The target is an acylphosphatase from Micrococcales: MVRVHVVVHGMVQGVGFRFSARVEAQRHGVTGWVRNRSDGAVEAELEGEPAAIDRMLAWFDEGPPGASVSSMTSSDLEPTGEPGFRVLS

The starting binder is an antibody Fv: VH: QVQLVQSGAEVKKPGASVKVSCKASGYTLTPSTLHWVRQAPGQGLEWIGYIIPMDGDAYYNQKFKNRVTMTRDTSTSTAYMELSRLRSEDTAVYYCARRIFLNEETVGQLSIWGQGTTLTVSS VL: DIQMTQSPSSLSASVGDRVTITCKASQSSSGGVYYFVNWYQQKPGKAPKLLIYATSNLESGVPSRFSGSGSGTDFTLTISPVQAEDFATYYCQQKYKGLYTFGAGTKLELK

Predicted structure:
Amino acid sequence: MVRVHVVVHGMVQGVGFRFSARVEAQRHGVTGWVRNRSDGAVEAELEGEPAAIDRMLAWFDEGPPGASVSSMTSSDLEPTGEPGFRVLS
Amino acid sequence: QVQLVQSGAEVKKPGASVKVSCKASGYTLTPSTLHWVRQAPGQGLEWIGYIIPMDGDAYYNQKFKNRVTMTRDTSTSTAYMELSRLRSEDTAVYYCARRIFLNEETVGQLSIWGQGTTLTVSS
Amino acid sequence: DIQMTQSPSSLSASVGDRVTITCKASQSSSGGVYYFVNWYQQKPGKAPKLLIYATSNLESGVPSRFSGSGSGTDFTLTISPVQAEDFATYYCQQKYKGLYTFGAGTKLELK
């Protein structure tokens, strides 16, 4: 199990990013959460098998149709084992 | 650091196919995509597409979508690009290159490159 | 679709000169204001080497005589002072909506 923190910038809010991220997480068996930040970024923590996390990061780099991701940062975290994928704020 | 080592030069006739390999050596990379880029003699760089090594999904430049297939073998840390229905215009050096997501701002930079594989397509 | 227009296509310089290479993206900032450009150096017979990522960040091991700047659709690579080992072809590159696009290149030659 791998857990990552990820932040994406660009035109990423108001485009269905968080809801689409939950759909993608459910498809790939990824747990964690996603939220909008006050600076306009979308922030998430993603936990799952290495292949699922690789897929999720490639997805976050693009976002849903209508999104425009200009940059992404990510870093490793310790897995928590928490179930589910939550959309916050 | 990680090195990308590509297969050797290929000579093919028009209408044939070629399969180029790209093996990662050194140590395992975390979340990344593996890209293929070509360069015709005296010309610039042309992006072909990428594969997600861990799950095998590939995304292609529309110019090549019907002629290119990207695959990988995770047990050997090797990616492959197959180009079919070759034409003389496909004569180029083919590079693999890796985009890494971890611990840096990433904006699509390709930070690690293979040495290139020369393909010559001639009658 | 995005196009990257590099200029000039070639230039001659002497060691010690200041050189500026430009790159213009065809895509406007109407959908996003945070375009970034990456720069690569390629010497004959060798793979490209990343110099600058995200417009202005030097890749590890790249000398500080290289610098990048820009905003919107206009980006520059500056080499000052030019050294003998800097004669090469330089490419800009951008990712936009899943597409990776390179400029046509700028060849820097010894005068």

The site spans a target helix carrying D54, R55, L57, A58, D61 and E62, and a neighbouring strand around S70 to S74. Heavy CDR-H1 and CDR-H2 meet the helix, while CDR-H3 reaches across to the strand. Light CDR-L1 lies by S70, and CDR-L3 faces D61 and E62.

Binder residues are marked heavy or light, and unmarked residues are the target's. Numbering is sequential along each chain, without an antibody numbering scheme. All structures and binding outcomes here are computer predictions, with no measurement behind them. Each round makes substitutions in the template, the best design so far, and is compared with it.

## Round 1: CDR-L3

Light K97S + G98W is predicted to be severely damaging. In the template, light K97 only grazes E62, while the backbone of light G98 hydrogen-bonds to it. The variant cannot be placed reliably on the target, so its contacts are unknown. Tryptophan may be too bulky for this glycine position, but the two substitutions are not separated.

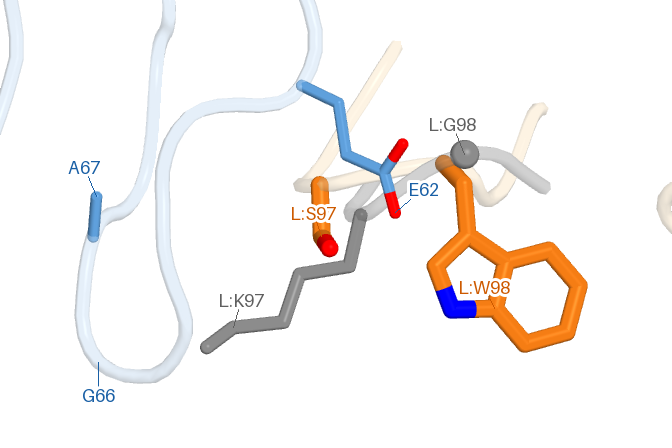
Light K97S + G98W near E62, G66 and A67, with old side chains gray, new ones orange and target residues blue. Here and below, any dashes link polar atoms that lie close in one sampled model; some don't hold up in repeat predictions, and the text doesn't count them.

## Round 2: CDR-H2 and CDR-H3

Heavy D57L + F101V is expected to be a far weaker binder. Heavy D57 normally forms a salt bridge with R55, and heavy F101 rests against L57, A58 and M72. Again there is no dependable model of the complex. Leucine cannot pair with a charge and valine covers less surface than phenylalanine, so either could be responsible.

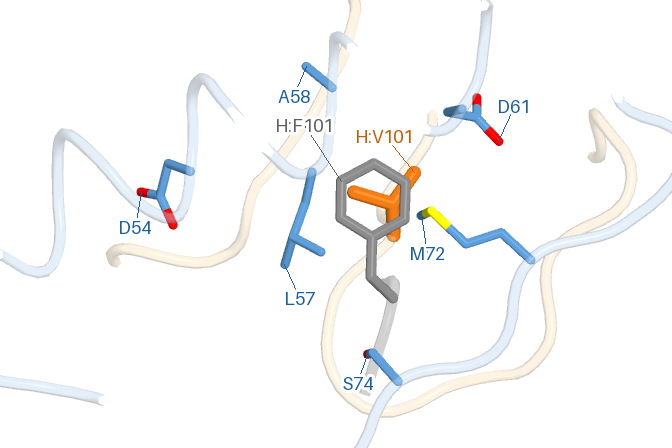
Heavy F101V among target D54, L57, A58, D61, M72 and S74.

## Round 3: CDR-H1 and CDR-H3

Heavy L29Y + L102T is predicted to improve binding greatly, and it becomes the template. Heavy L29 has no stable contact, whereas the tyrosine lies against V2, P50 and D54 and hydrogen-bonds to D54 and the P50 backbone. Heavy T102 replaces a glancing contact with a backbone-to-backbone hydrogen bond to S74.

Elsewhere, heavy E105 gains a hydrogen bond to S71, and heavy P31 and heavy S32 let go of D54. The tyrosine's mix of ring and hydroxyl plausibly suits the start of the helix, though this round cannot divide the credit.

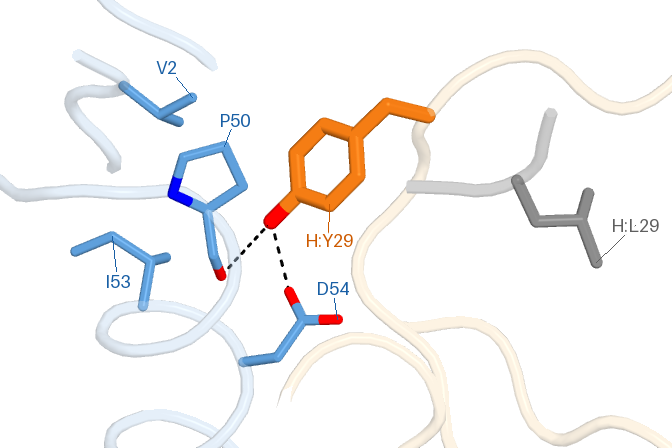
Heavy L29Y beside target V2, P50, I53 and D54.

## Round 4: CDR-L1

Light F36Y is predicted to be advantageous and is carried forward. Both rings sit against S70, and the added hydroxyl shows no hydrogen bond to the target. The gains appear elsewhere: light V33 now meets G10 and M11, and heavy N103 meets S75. The benefit may therefore come from a small shift in how the loops settle.

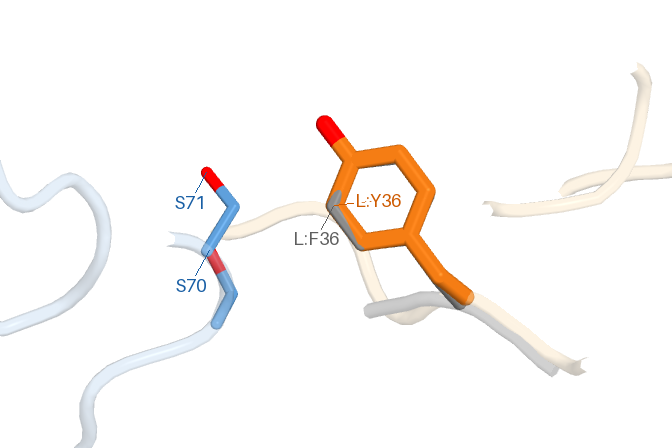
Light F36Y beside target S70 and S71.

## Round 5: CDR-L1 and CDR-L3

Light Y34N + K95R is predicted to be tolerated, with no clear gain, so the template stays. Light N34 loses the tyrosine's backbone hydrogen bond to S70. Light R95 keeps the lysine's salt bridge to D61 and its hydrogen bonds to the D61 and V69 backbones, but drops the bridge to E62. Another long, positive side chain seems able to do most of the same job.

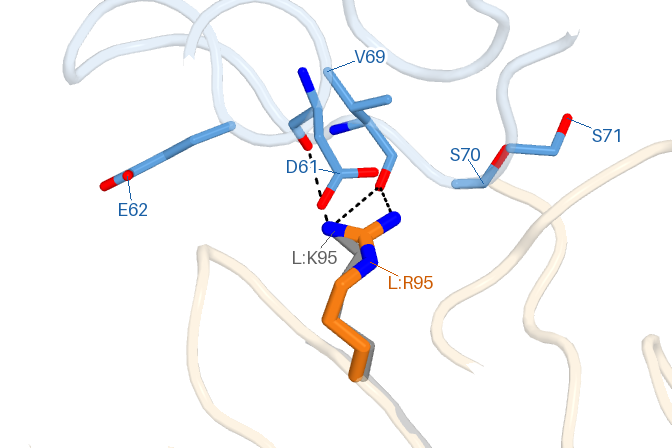
Light K95R with target D61, E62, V69, S70 and S71.

## Round 6: CDR-H2

Heavy I52R is expected to hurt badly. The isoleucine fits against D54, R55 and A58 on the helix. Arginine still touches R55, but this brings two positive charges together. Heavy Y29 also loses its hold on D54, and heavy D57 its packing against R55. Repulsion and extra length probably unsettle the neighbouring contacts.

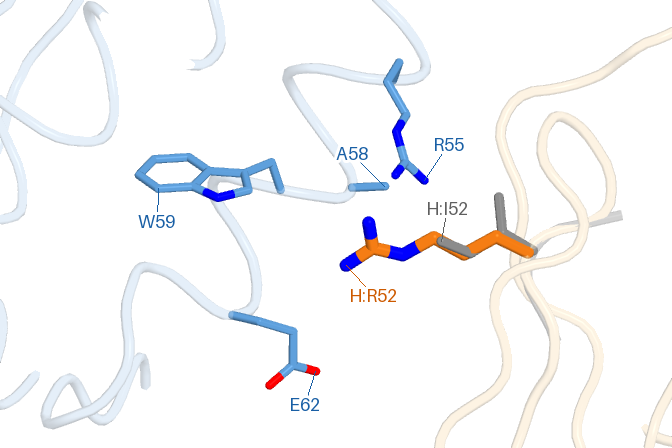
Heavy I52R near target R55, A58, W59 and E62, with the old binder overlaid on the new pose.

## Round 7: CDR-H1 and CDR-L1

Heavy Y29F + light Y36N is predicted to impair binding sharply. Without the hydroxyl, heavy F29 makes neither hydrogen bond to P50 or D54 and only skims the helix. Light N36 likewise retains little of the ring's contact with S70, and heavy T102 loses its backbone bond to S74. Both ends of the site loosen together, so the cost of each substitution is unknown.

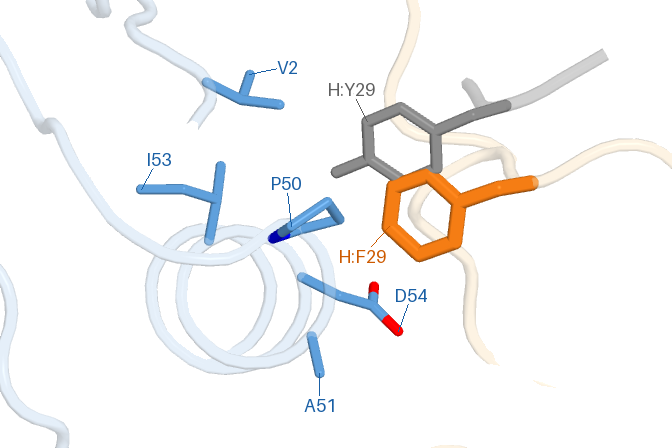
Heavy Y29F with target V2, P50, A51, I53 and D54.

## Round 8: CDR-H2 and CDR-H3

A weaker binder is expected from heavy M54G + T106D. Heavy M54 covers A51 and D54, which glycine can hardly reach. Heavy D106 preserves the backbone pairing with M72 but lacks the threonine's side-chain hydrogen bond to that backbone. The bond from heavy E105 to S71 and the contact of light V33 with G10 also go. Lost methionine packing is a plausible cause, although it is not tested alone.

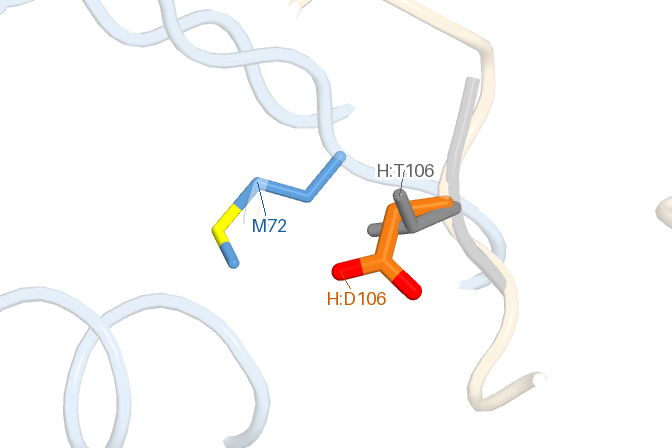
Heavy T106D beside target M72.

## Round 9: CDR-H3 and CDR-L1

Heavy F101N + light Y34F is predicted to be highly damaging. Heavy N101 still reaches L57 and M72 and makes a backbone bond to S74, but it gives up contact with D61 and sets a small polar amide on a hydrophobic patch. Light F34 loses the backbone bond to S70. Since that same loss is tolerated in round 5, suspicion falls mainly on removing the heavy F101 ring.

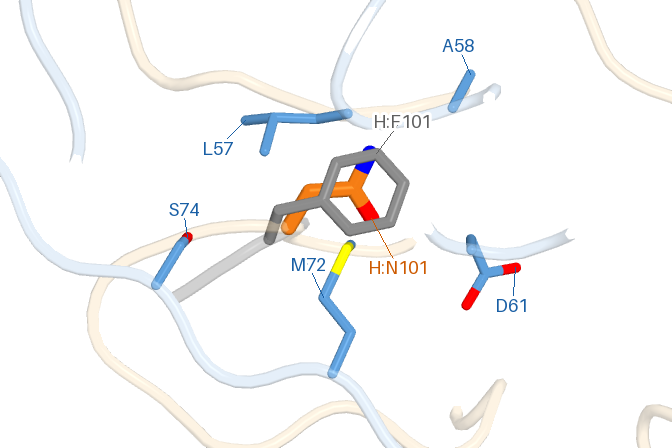
Heavy F101N among target L57, A58, D61, M72 and S74.

## Round 10: CDR-H3 and CDR-L3

Heavy V107N + light Y96S is expected to hurt. Heavy V107 leans on S71, and asparagine trades that contact for a hydrogen bond to the S70 backbone. Light Y96 just brushes S68, while the serine has no lasting contact. A new hydrogen bond need not repay lost packing, since polar groups must shed water to form it, and that may apply here.

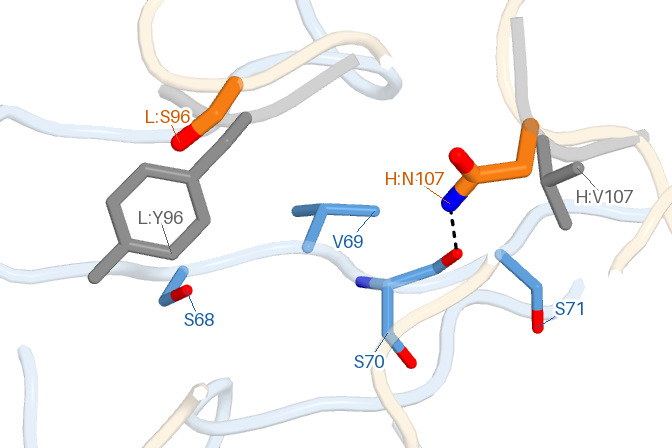
Heavy V107N + light Y96S along target S68, V69, S70 and S71.

## Round 11: CDR-H3 and CDR-L1

With heavy T106E + light V33K, the Fv is expected to be a much weaker binder. Heavy E106 keeps only the backbone pairing with M72, and light K33 leaves the G10 and M11 surface that valine covers. Heavy I52 also loses A58, and heavy E105 its bond to S71. Long, charged side chains may fit poorly in one or both of these places.

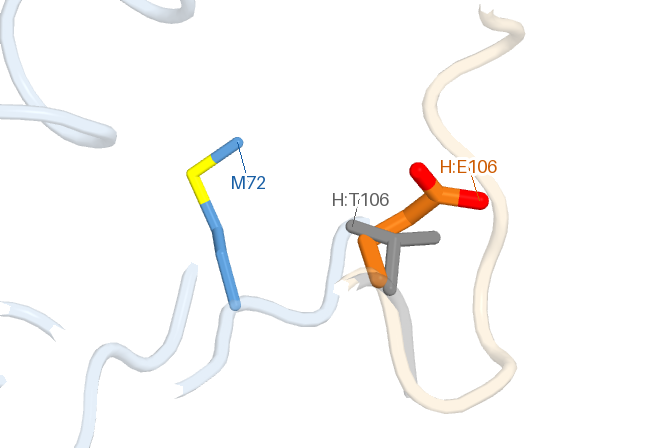
Heavy T106E beside target M72.

## Round 12: CDR-H3 and CDR-L1

Heavy T102N + light V33T is predicted to impair binding. Heavy N102 still bonds to S74 through its backbone, though heavy T106 swaps its side-chain bond to M72 for packing. Light T33 loses G10 and M11 despite having nearly the shape of valine. Together with round 11, this suggests that the patch prefers a nonpolar partner, although neither round isolates the effect.

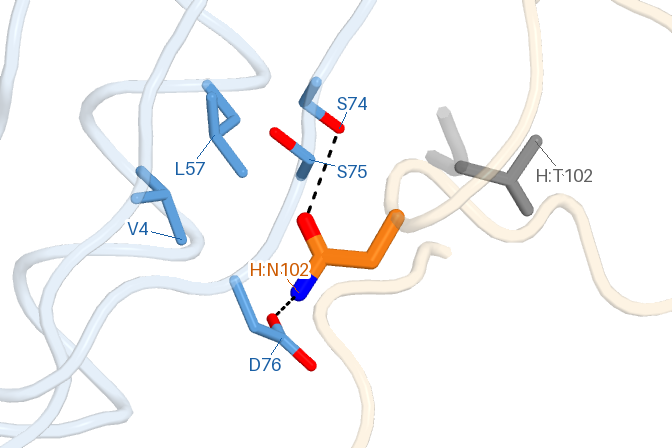
Heavy T102N near target V4, L57, S74, S75 and D76.

## Round 13: CDR-H3 and CDR-L3

Heavy V107Y + light G98R is predicted to be very damaging. Heavy Y107 touches S70 as well as S71. Light R98 replaces the glycine's backbone bond to E62 with packing and a salt bridge, and light K97 gains bonds to the P64, P65 and A67 backbones. Against this, heavy E105 loses S71 and heavy I52 loses R55. These contacts do not explain so large a drop, though replacing glycine may strain the loop.

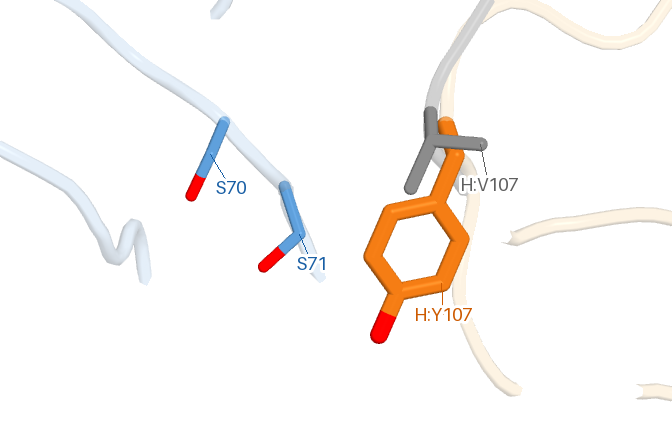
Heavy V107Y beside target S70 and S71.

## Round 14: CDR-H3

Heavy T102L + T106D is expected to help, and both substitutions enter the template. The restored heavy L102 gives up the backbone pairing with S74 but now lies along S74, S75 and D76. Heavy F101 gains contact with A58 and a backbone bond to S74, and heavy M54 reaches P50.

Heavy D106 keeps only its backbone pairing with M72, just as in round 8. The same substitution thus appears in pairs with opposite outcomes, which suggests that its partner matters and leaves its own effect unsettled.

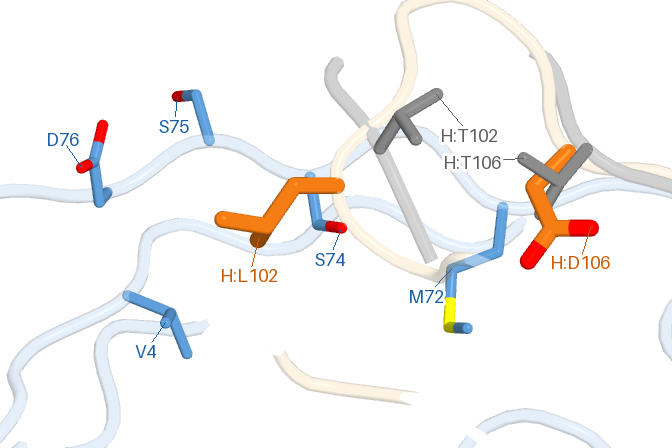
Heavy T102L + T106D with target V4, M72, S74, S75 and D76.

## Round 15: CDR-H1

Heavy P31E is predicted to impair binding severely. The proline rests on L57. Glutamate makes a backbone hydrogen bond to D54 but places its negative charge near D76, and heavy Y29 loses its grip on P50 and its bond to D54. Repulsion, perhaps along with the loss of proline's rigidity, probably displaces the loop.

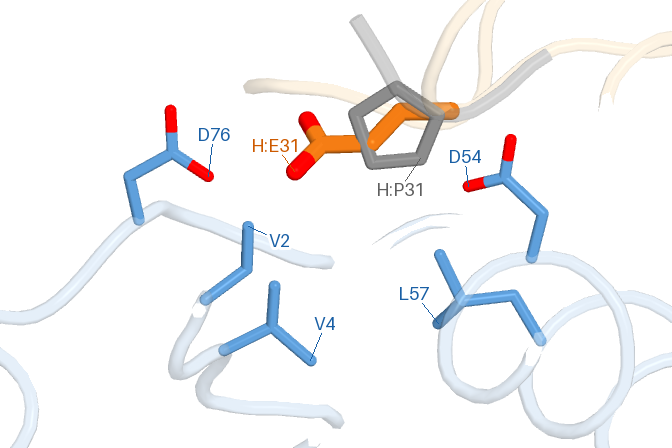
Heavy P31E among target V2, V4, D54, L57 and D76.

## Round 16: CDR-H3 and CDR-L3

A far weaker binder is expected from heavy E104S + light K95H. Heavy S104 keeps the backbone bond to T73. Light H95 still touches D61, but a hydrogen bond replaces the salt bridge. Histidine is shorter than lysine and mostly uncharged at neutral pH. As arginine is tolerated here in round 5, the missing charge is the likeliest explanation.

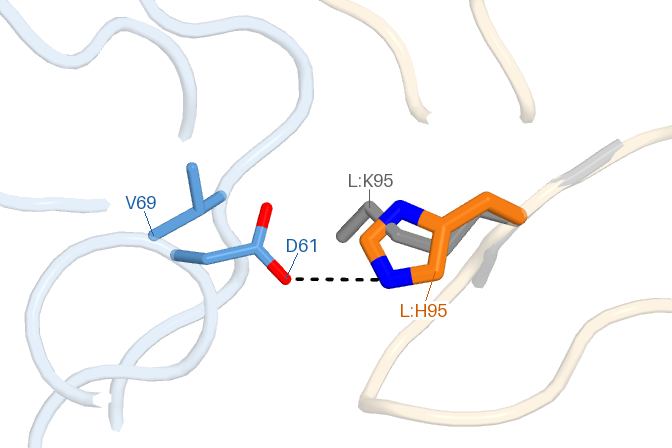
Light K95H beside target D61 and V69.

## Round 17: CDR-H3

Heavy L102I is predicted to leave binding essentially unchanged, and the template keeps leucine. Isoleucine covers the same S74, S75 and D76. Heavy F101 loses its backbone bond to S74 and heavy D55 its packing on R55, with no evident cost. Either aliphatic shape appears to fit this stretch of strand.

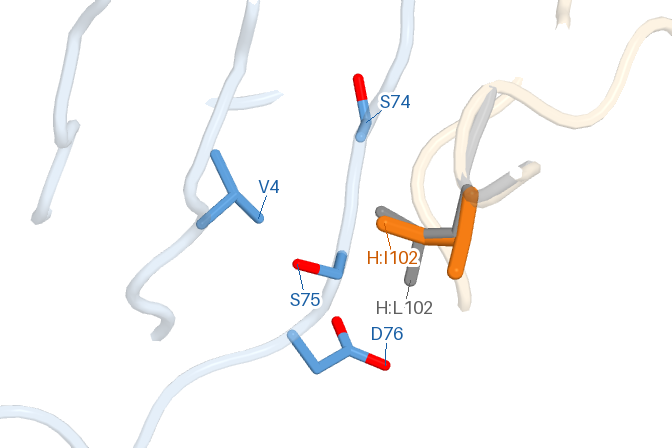
Heavy L102I with target V4, S74, S75 and D76.

## The resulting design

The best design overall is the round 14 template: VH: QVQLVQSGAEVKKPGASVKVSCKASGYTYTPSTLHWVRQAPGQGLEWIGYIIPMDGDAYYNQKFKNRVTMTRDTSTSTAYMELSRLRSEDTAVYYCARRIFLNEEDVGQLSIWGQGTTLTVSS VL: DIQMTQSPSSLSASVGDRVTITCKASQSSSGGVYYYVNWYQQKPGKAPKLLIYATSNLESGVPSRFSGSGSGTDFTLTISPVQAEDFATYYCQQKYKGLYTFGAGTKLELK

It differs from the start by heavy L29Y + heavy T106D + light F36Y. It is expected to be a far stronger binder, and its interface is modelled with confidence.

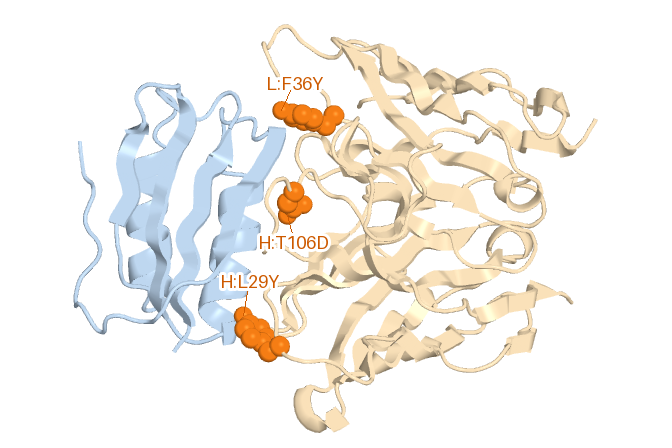
The whole final complex, with the target pale blue, the binder pale orange and the side chains that differ from the start as orange spheres.

## What this target wants

Along the helix, the predictions favor tyrosine at heavy 29, where it can both pack and hydrogen-bond at P50 and D54. They also favor nonpolar cover from heavy P31, heavy I52 and heavy M54, and an aromatic ring at heavy 101 over L57, A58 and M72. Complementary charges surround this core: heavy D55 and heavy D57 pair with R55, while heavy R99 and a lysine or arginine at light 95 pair with D61.

Along the strand, much of the modelled binding uses the CDR-H3 backbone, which allows some side-chain freedom. Leucine or isoleucine suits heavy 102, and threonine or aspartate can serve at heavy 106. Tyrosine is preferred at light 36 beside S70, and valine at both heavy 107 against S71 and light 33 against M11.

The clearest predicted liabilities are like charges: a positive residue at heavy 52 near R55, or a negative one at heavy 31 near D76. With less certainty, because the substitutions come in pairs, the predictions also favor keeping glycine at light 98 and avoiding smaller residues at heavy 54 or heavy 101, polar ones at light 33, and a neutral one at light 95.